The target is a DUF4325 domain-containing protein from Cyclobacteriaceae, with this sequence: MIQLTEILGKPIAILHSDGLKVYDAIMEELVTNGTVELNFEGVSTCTTAFLNASLGKVLINSPKSTDLIQILNADNSTLEKIQWVKQNALDQARREAREESLREYLENA

The starting design is an 88-residue minibinder: NSILGYSLDEVEEFDEEELKEFIRDLLAFLRSNLGDLSTEDPEYIIKIIIVALEKFIFFDEEEAREFDKAYELVEAELRKVKAREARR

The two are predicted to dock like this:
């Protein structure tokens, strides 16, 4: 389980750099345990920039991880942001896959 | 209130490119005025930066670092202002 306030040392999750720290922790937990729980207990402010640099980055790089990441103790506002970031990251991953396929097609035409 | 000629409402309506340009301009302004934001309201600037961070999903590492820098500079100034107010 990843306790966000412990990883960050503060009750706010705002910065892109904060998100990168959490990204590293998520990747380690996935390698070690195959699943991860993100615990938002004690987090008073959470931004989409932070979530994008953490959860979003994981899902762009590894969309199959969607079902391996469980959110604990997030309020409704944070859950809405999380849903938006997840949806956008998965859309980005699909867009990148489509662009790669098109590029390969055009190069072979 | 406004900063760099834009109100909070105007910044909320920026598209991605306008927002990136605005934050780059804000960072340059803050660096030129380090330690002297007496004519600016750091709480208002923080609100604008948070609005930007809420509206914008960053996948470009360089641009994301520019937003972080802007927030850190203004947060440091806000702590100075609050310390002065606590002594009053």
């Amino acid at each position: 389980m990843i306790q966000l306030t412990e990883i960050l040392g503060k009750p706010i999750a705002i910065l892109h750099s904060d998100g990168l720290k959490v990204y590293d922790a998520i990747m380690e937990e996935l390698v070690t345990n195959g699943t991860v729980e993100l615990n938002f207990e004690g987090v008073s402010t959470c931004t989409t920039a932070f979530l994008n640099a953490s959860l979003g980055k994981v899902l762009i790089n590894s969309p199959k991880s969607t079902d391996l990441i469980q959110i604990l103790n997030a309020d409704n506002s944070t859950l809405e942001k999380i849903q938006w970031v997840k949806q956008n990251a998965l859309d980005q991953a699909r867009r990148e896959a489509r662009e790669e396929s098109l590029r390969e097609y055009l190069e072979n035409a | 209130n406004s900063i760099l000629g834009y109100s909070l409402d105007e910044v909320e309506e920026f598209d991605e490119e306008e927002l990136k340009e605005f934050i780059r301009d804000l960072l340059a302004f803050l660096r030129s005025n380090l330690g002297d934001l007496s004519t600016e309201d750091p709480e208002y600037i923080i609100k604008i930066i948070i609005v930007a961070l809420e509206k914008f999903i960053f996948f470009d590492e360089e641009e994301a670092r520019e937003f972080d820098k802007a927030y850190e500079l203004v947060e440091a100034e806000l702590r100075k202002v609050k310390a002065r107010e606590a002594r009053r």

The binder's third helix lies against target Thr47, Thr48 and Ala49, the following loop reaches target Trp84, and the fourth helix runs along target Ile14 to Ser17. All structures and binding outcomes here are predictions from modeled complexes, not measurements. Each variant is made from the running best, initially the starting design, and compared with it. Replaced residues always belong to the binder.

Loop residue Ile57 packs on target Trp84, and Tyr71, in the fourth helix, on target Ile14 and Leu15. Is a colleague right to expect weaker binding from Ile57 to Arg with Tyr71 to Met?

Result: Yes, predicted binding is far weaker, and no reliable complex emerges. Adding charge beside the tryptophan or removing the aromatic ring could be responsible.

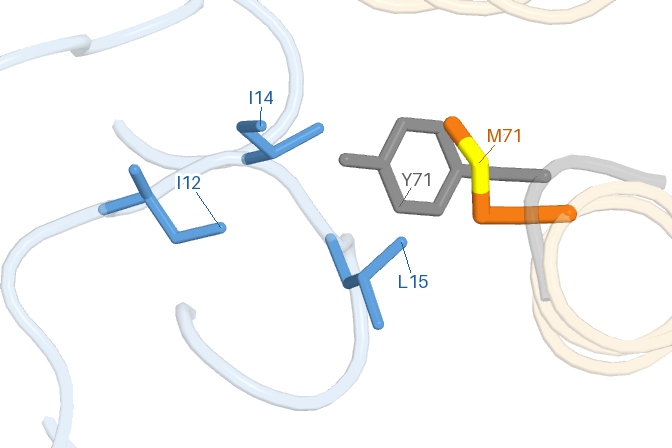
Tyr71 to Met near target Ile12, Ile14 and Leu15, with the old side chain gray, the new one orange and target residues blue. Here and below, any dashes link polar atoms that lie close in one sampled model; the discussion ignores those that don't recur across predictions.

Asp68, in the fourth helix, packs on target Leu15 and His16, and hydrogen-bonds to the backbone of His16 and Ser17 and to the Ser17 side chain. Should Asp68 to Val make the binder stick better?

Result: No, the prediction is far worse, with no dependable placement. Valine's side chain cannot accept hydrogen bonds, so it probably leaves these target groups without a partner.

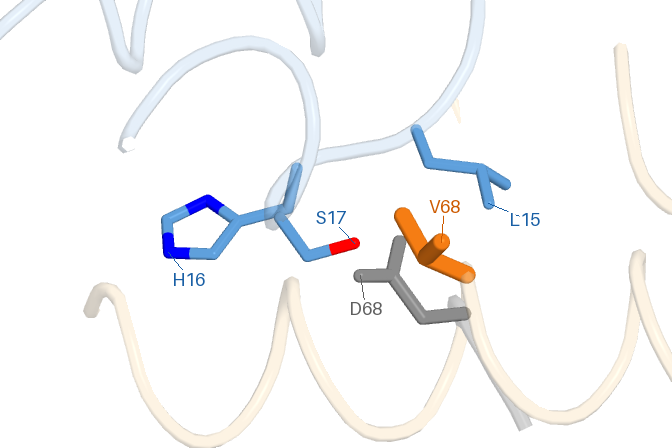
Asp68 to Val, laid onto the earlier pose, by target Leu15, His16 and Ser17.

Loop residue Lys55 grazes target Thr48, while Glu61, in the fourth helix, hydrogen-bonds to target His16 and forms a salt bridge with target Lys57. With Lys55 to Ile and Glu61 to Leu, is the binder likely to be less sticky?

Result: Yes, far less in the model, which cannot position it with confidence. Two charged residues become hydrophobic at once, and either change may be at fault.

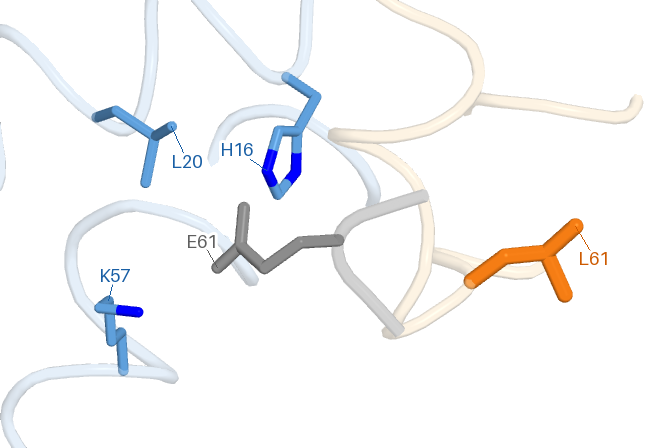
Glu61 to Leu, laid onto the earlier pose, near target His16, Leu20 and Lys57.

In the loop, Phe58 brushes target Asn52, and Phe59 has no lasting target contact. Is Phe58 to His with Phe59 to Leu harmful or helpful?

Result: Neither, apparently: predicted binding is similar, and the running best stands. His58 brushes target Asn52 and Asn88, and Leu59 grazes target Ala49, suggesting that both positions are peripheral.

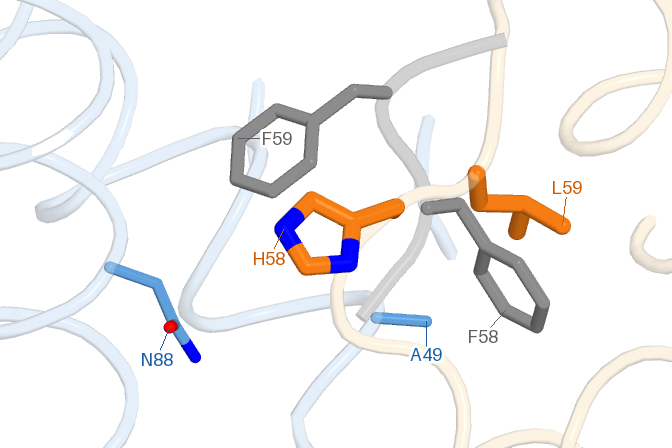
Phe58 to His and Phe59 to Leu near target Ala49 and Asn88, with the old binder laid onto the new pose.

Lys55 lightly touches target Thr48, and Ala64, in the fourth helix, packs on target His16. Would Lys55 to His with Ala64 to Leu bind more poorly, as a colleague might suppose?

Result: No, it is predicted to bind more strongly and becomes the running best. Both positions keep their partners. Binder Glu54 gains hydrogen bonds to target Thr48 and binder Phe56 gains packing on target Ala49, while binder Glu61 loses its hydrogen bond to His16. Leucine may cover the histidine ring better than alanine, though neither replacement is tested alone.

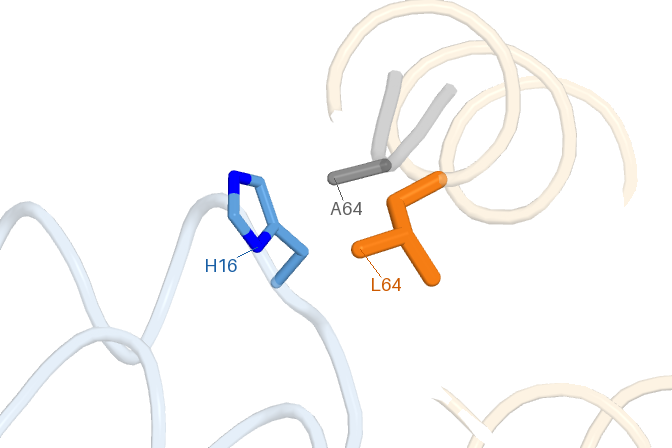
Ala64 to Leu beside target His16.

In the third helix, Ile50 packs on target Ile14. Glu54 packs on target Thr47, hydrogen-bonds to Thr48 and forms a salt bridge with Lys81. Would you expect Ile50 to Thr with Glu54 to Asp to improve binding?

Result: Yes, predicted binding improves, and both replacements are carried forward. Thr50 still packs on Ile14. Asp54 keeps the salt bridge and the hydrogen bonds involving backbone, loses the side-chain one to Thr48, and adds packing on Lys81. Binder Ile57 regains packing on target Trp84. The shorter acid may fit more snugly, but the threonine could also contribute.

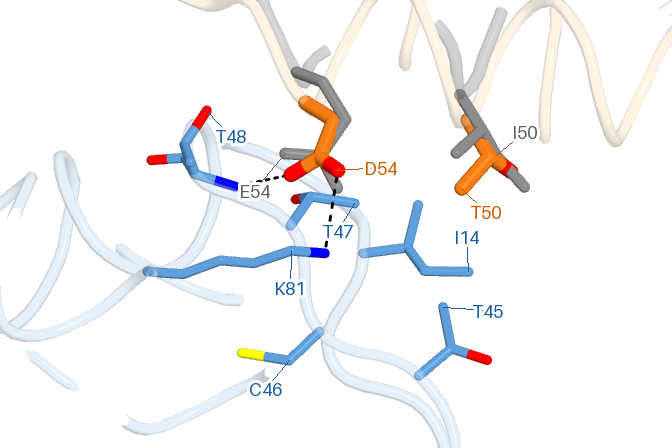
Ile50 to Thr and Glu54 to Asp among target Ile14, Thr47, Thr48 and Lys81.

Asp68 still hydrogen-bonds to target His16 and Ser17. Does Asp68 to Lys lower the expected stickiness?

Result: Yes, greatly, and the model settles on no trustworthy arrangement. Backbone NH groups pair well with a short carboxylate, and lysine, a long, positive hydrogen-bond donor, presumably cannot substitute.

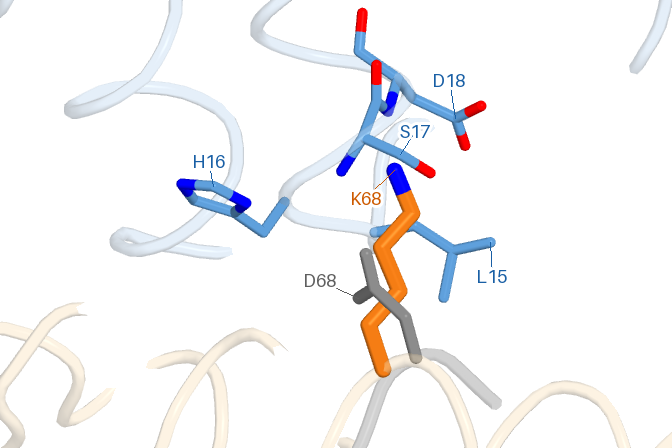
Asp68 to Lys, laid onto the earlier pose, by target Leu15, His16, Ser17 and Asp18.

Asp54 sits against target Thr47, Thr48 and Lys81. Is Asp54 to Tyr likely to harm or help?

Result: It harms predicted binding severely, leaving the docking uncertain. Tyrosine cannot form the salt bridge, and its ring is probably too bulky for this polar site.

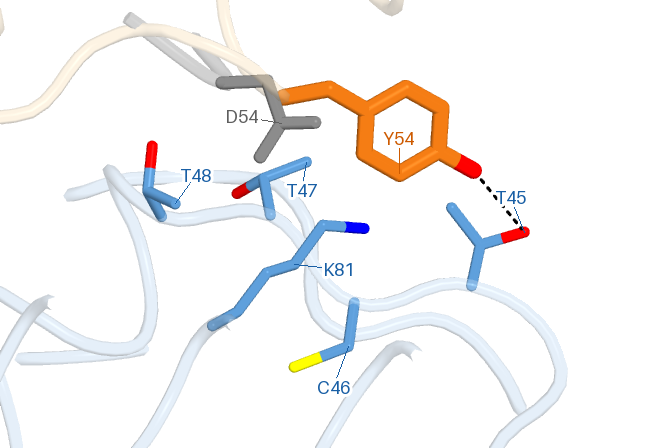
Asp54 to Tyr near target Thr47, Thr48 and Lys81.

Asp54 pairs with target Lys81, and loop residue Phe56 packs on target Thr48, Ala49, Asn52 and Trp84. A colleague expects weaker binding from Asp54 to Asn with Phe56 to His; do you agree?

Result: Predicted binding is comparable, so the running best is unchanged. Asn54 exchanges the salt bridge for a hydrogen bond to Lys81. His56 keeps the ring's packing partners and hydrogen-bonds to Thr48, as does the backbone of binder Leu53, while binder Thr50 loses its packing on target Ile14. Similar shapes seem to suffice here, even without the negative charge.

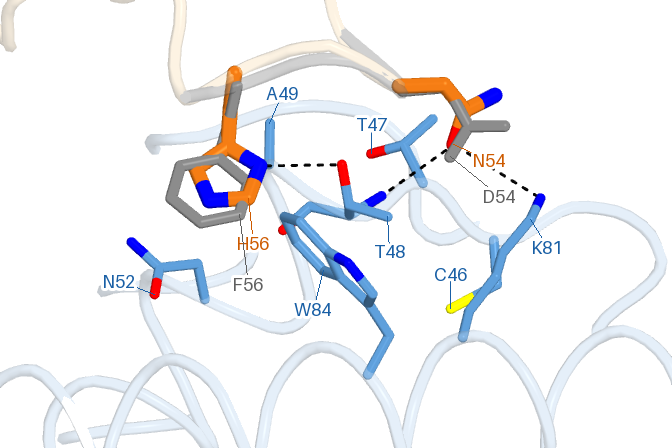
Asp54 to Asn and Phe56 to His among target Thr48, Ala49, Asn52, Lys81 and Trp84.

Phe56 rests between target Thr48, Ala49, Asn52 and Trp84, and Tyr71 covers target Ile14 and Leu15. Should Phe56 to Arg with Tyr71 to Val give a better grip?

Result: No, modeled binding is worse. Arg56 packs only on Trp84, and Val71 only on Leu15. Binder Thr50 and Leu53 also lose their packing on Ile14. Backbone hydrogen bonds to Thr48 rearrange and binder Phe58 reaches Trp84, but this apparently fails to make up for the two rings.

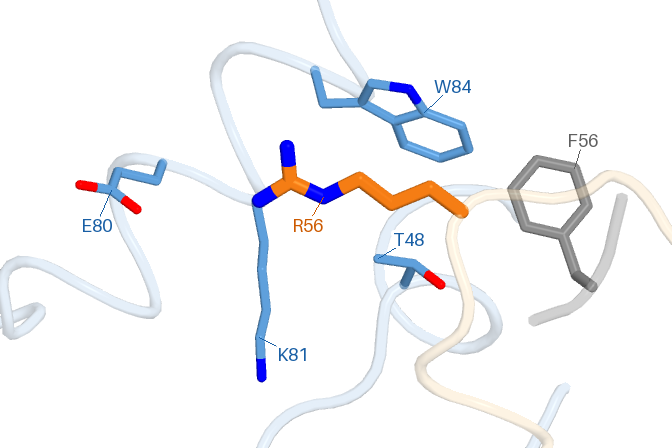
Phe56 to Arg near target Thr48, Lys81 and Trp84, with the old binder laid onto the new pose.

Ile57 packs on target Trp84. Does Ile57 to Ala make for a less sticky binder?

Result: No, it is predicted to be about equally sticky and is not kept. Ala57 only skims Trp84, and the backbone of binder Phe56 gains a hydrogen bond to target Thr48. The isoleucine's bulk seems dispensable, perhaps because Phe56 also contacts the tryptophan.

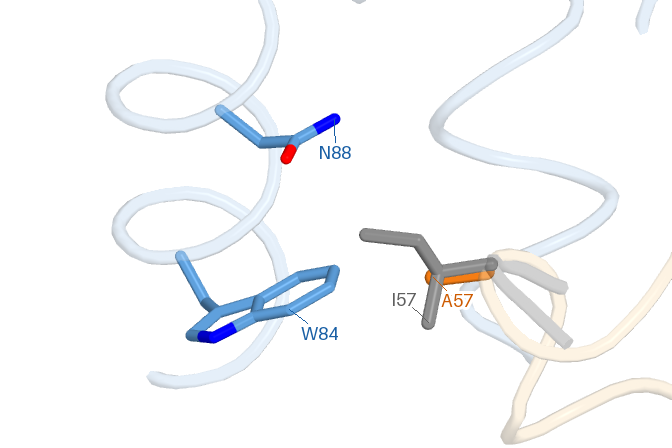
Ile57 to Ala beside target Trp84 and Asn88.

Phe56 packs on target Thr48, Ala49, Asn52 and Trp84, and Leu64 on target His16. Is Phe56 to Val with Leu64 to Lys helpful or harmful?

Result: Very harmful in the prediction, which yields no convincing complex. Valine may be too short to span the ring's site, and lysine may suit His16 less than alanine or leucine does. Their effects cannot be separated.

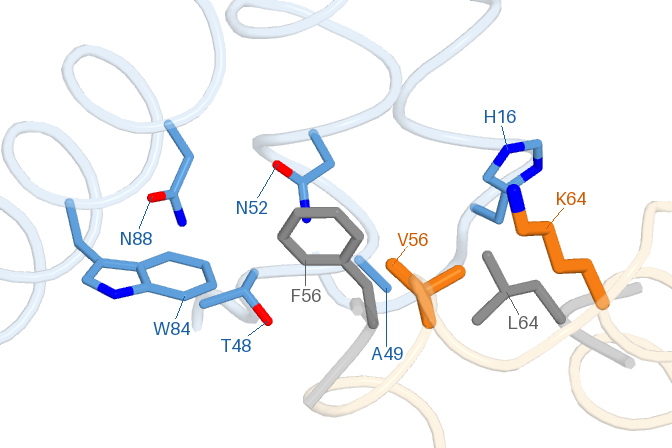
Phe56 to Val and Leu64 to Lys near target His16, Thr48, Ala49, Asn52 and Trp84.

Asp54 forms its salt bridge with target Lys81, and Glu61 now packs on target His16. Is a colleague justified in expecting poorer binding from Asp54 to Arg with Glu61 to Asp?

Result: Yes, computed binding falls sharply, and the binder's position is unresolved. A long, positive arginine facing Lys81 is a plausible cause, although shortening residue 61 may matter too.

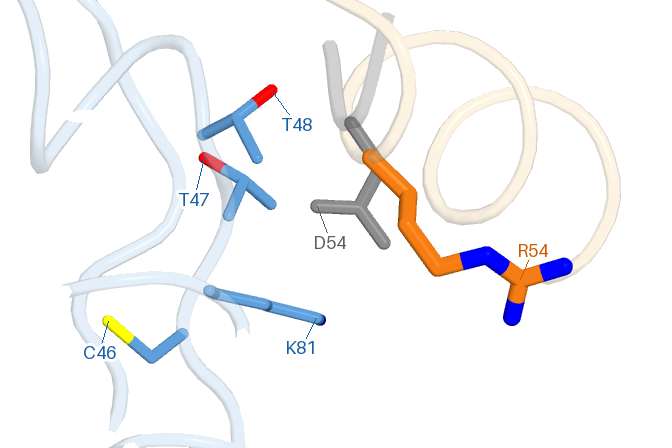
Asp54 to Arg, laid onto the earlier pose, by target Thr47, Thr48 and Lys81.

Thr50 packs on target Ile14, and His55 grazes target Thr48. Might Thr50 to Ser with His55 to Gln strengthen binding?

Result: No, the model predicts weaker binding. Ser50 merely brushes target Ile14 and Thr47, while Gln55 grazes Thr48 as before. Serine lacks the nonpolar branch of threonine and isoleucine, which may explain the loss, though the glutamine is not ruled out.

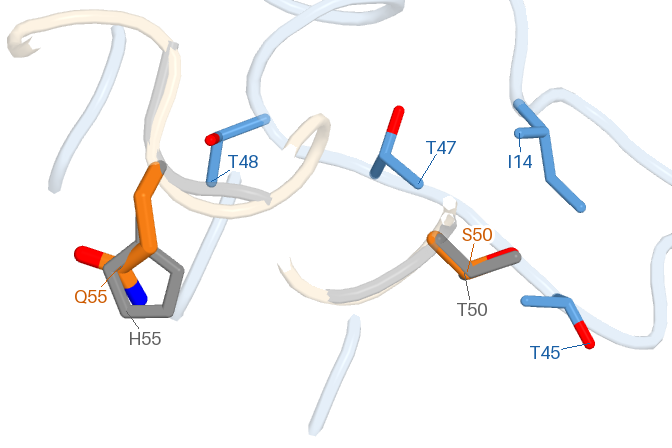
Thr50 to Ser and His55 to Gln near target Ile14, Thr47 and Thr48.

Asp68 hydrogen-bonds to target His16 and Ser17, and Glu72, a helical turn away, packs on target Leu15. Would Asp68 to Asn with Glu72 to Val leave the binder less sticky?

Result: Yes, by a wide predicted margin, with no credible binding arrangement. Asparagine keeps the shape but loses the charge and one acceptor oxygen. That fits a need for carboxylate here, although valine, which is poorly suited to helices, could also be responsible.

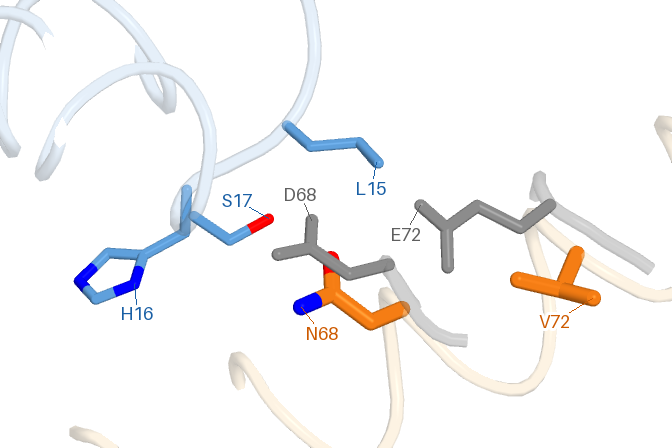
Asp68 to Asn and Glu72 to Val by target Leu15, His16 and Ser17.

Tyr71 packs on target Ile14 and Leu15, and Glu75, further along the helix, just reaches target Ile12. Is Tyr71 to Met with Glu75 to Ser harmful or helpful?

Result: Apparently harmful, with a large drop in predicted binding. Met71 packs only on Leu15, and Ser75 makes no persistent contact. Binder Glu61 and Glu72 lose their packing on target His16 and Leu15, respectively. Tyrosine's broad ring may help seat this helix, though it is never replaced alone.

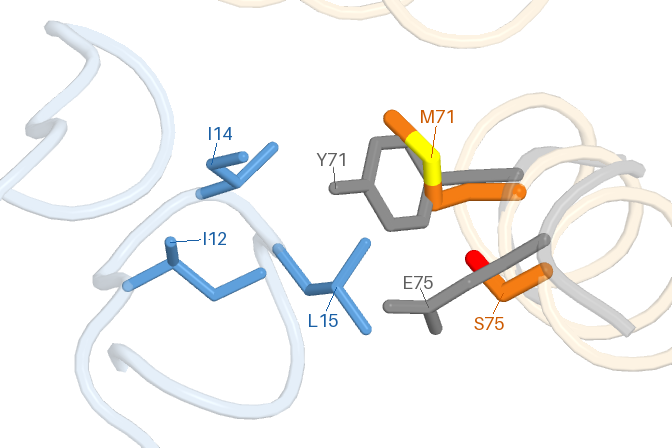
Tyr71 to Met and Glu75 to Ser near target Ile12, Ile14 and Leu15.

Arg65, in the fourth helix, makes glancing contact with target His16. Is it true, as a colleague suspects, that Arg65 to Asp should bind more poorly?

Result: No, predicted binding is stronger, and this becomes the running best. Asp65 has no stable target contact. The backbone of binder Phe56 gains a hydrogen bond to target Thr48, but that also appears with Ile57 to Ala without benefit, so the contacts do not explain the gain.

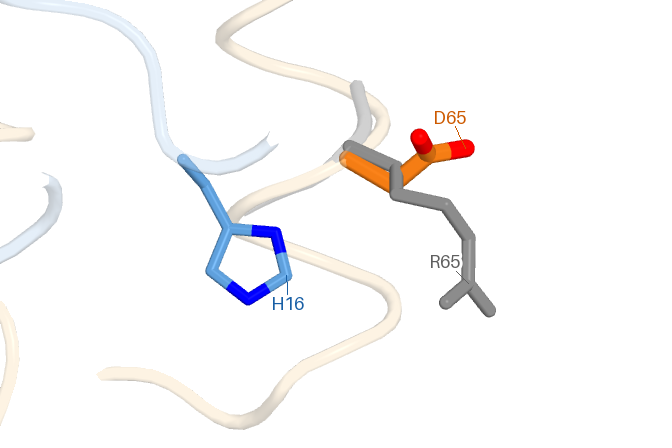
Arg65 to Asp near target His16.

The best design overall carries Ile50 to Thr, Glu54 to Asp, Lys55 to His, Ala64 to Leu and Arg65 to Asp. It is predicted to bind far better than the start, with a confidently modeled interface.

Its sequence is: NSILGYSLDEVEEFDEEELKEFIRDLLAFLRSNLGDLSTEDPEYIIKIITVALDHFIFFDEEELDEFDKAYELVEAELRKVKAREARR

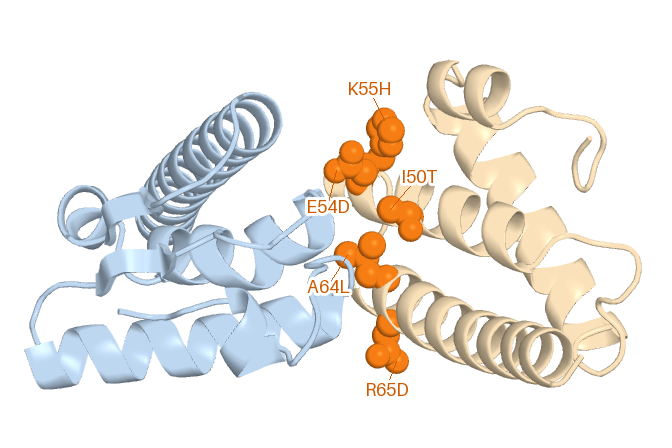
The final complex, with the target pale blue, the binder pale orange and side chains that differ from the start as orange spheres.

The predictions favor a binder that holds two neighboring patches. At target Ile14 to Ser17, they favor aspartate at binder position 68 for hydrogen bonding, flanked by Leu64 on target His16, Tyr71 across target Ile14 and Leu15, and Glu72 on Leu15. A branched residue such as threonine at binder position 50 also suits Ile14. At target Thr47 to Ala49, they favor binder Leu53 for packing and backbone pairing, a short polar residue such as aspartate or asparagine at 54 facing target Lys81, and an aromatic ring at 56 reaching target Trp84.

Binder positions 58 and 59 tolerate the changes tried, 57 accepts alanine, and aspartate is preferred to arginine at 65. The predictions argue most clearly against valine or lysine at 68 and tyrosine at 54. With less certainty, because the replacements come in pairs, they also discourage positive charge at 54, 57 or 64, serine at 50, hydrophobic residues at 55 and 61 together, and loss of the rings at 56 and 71.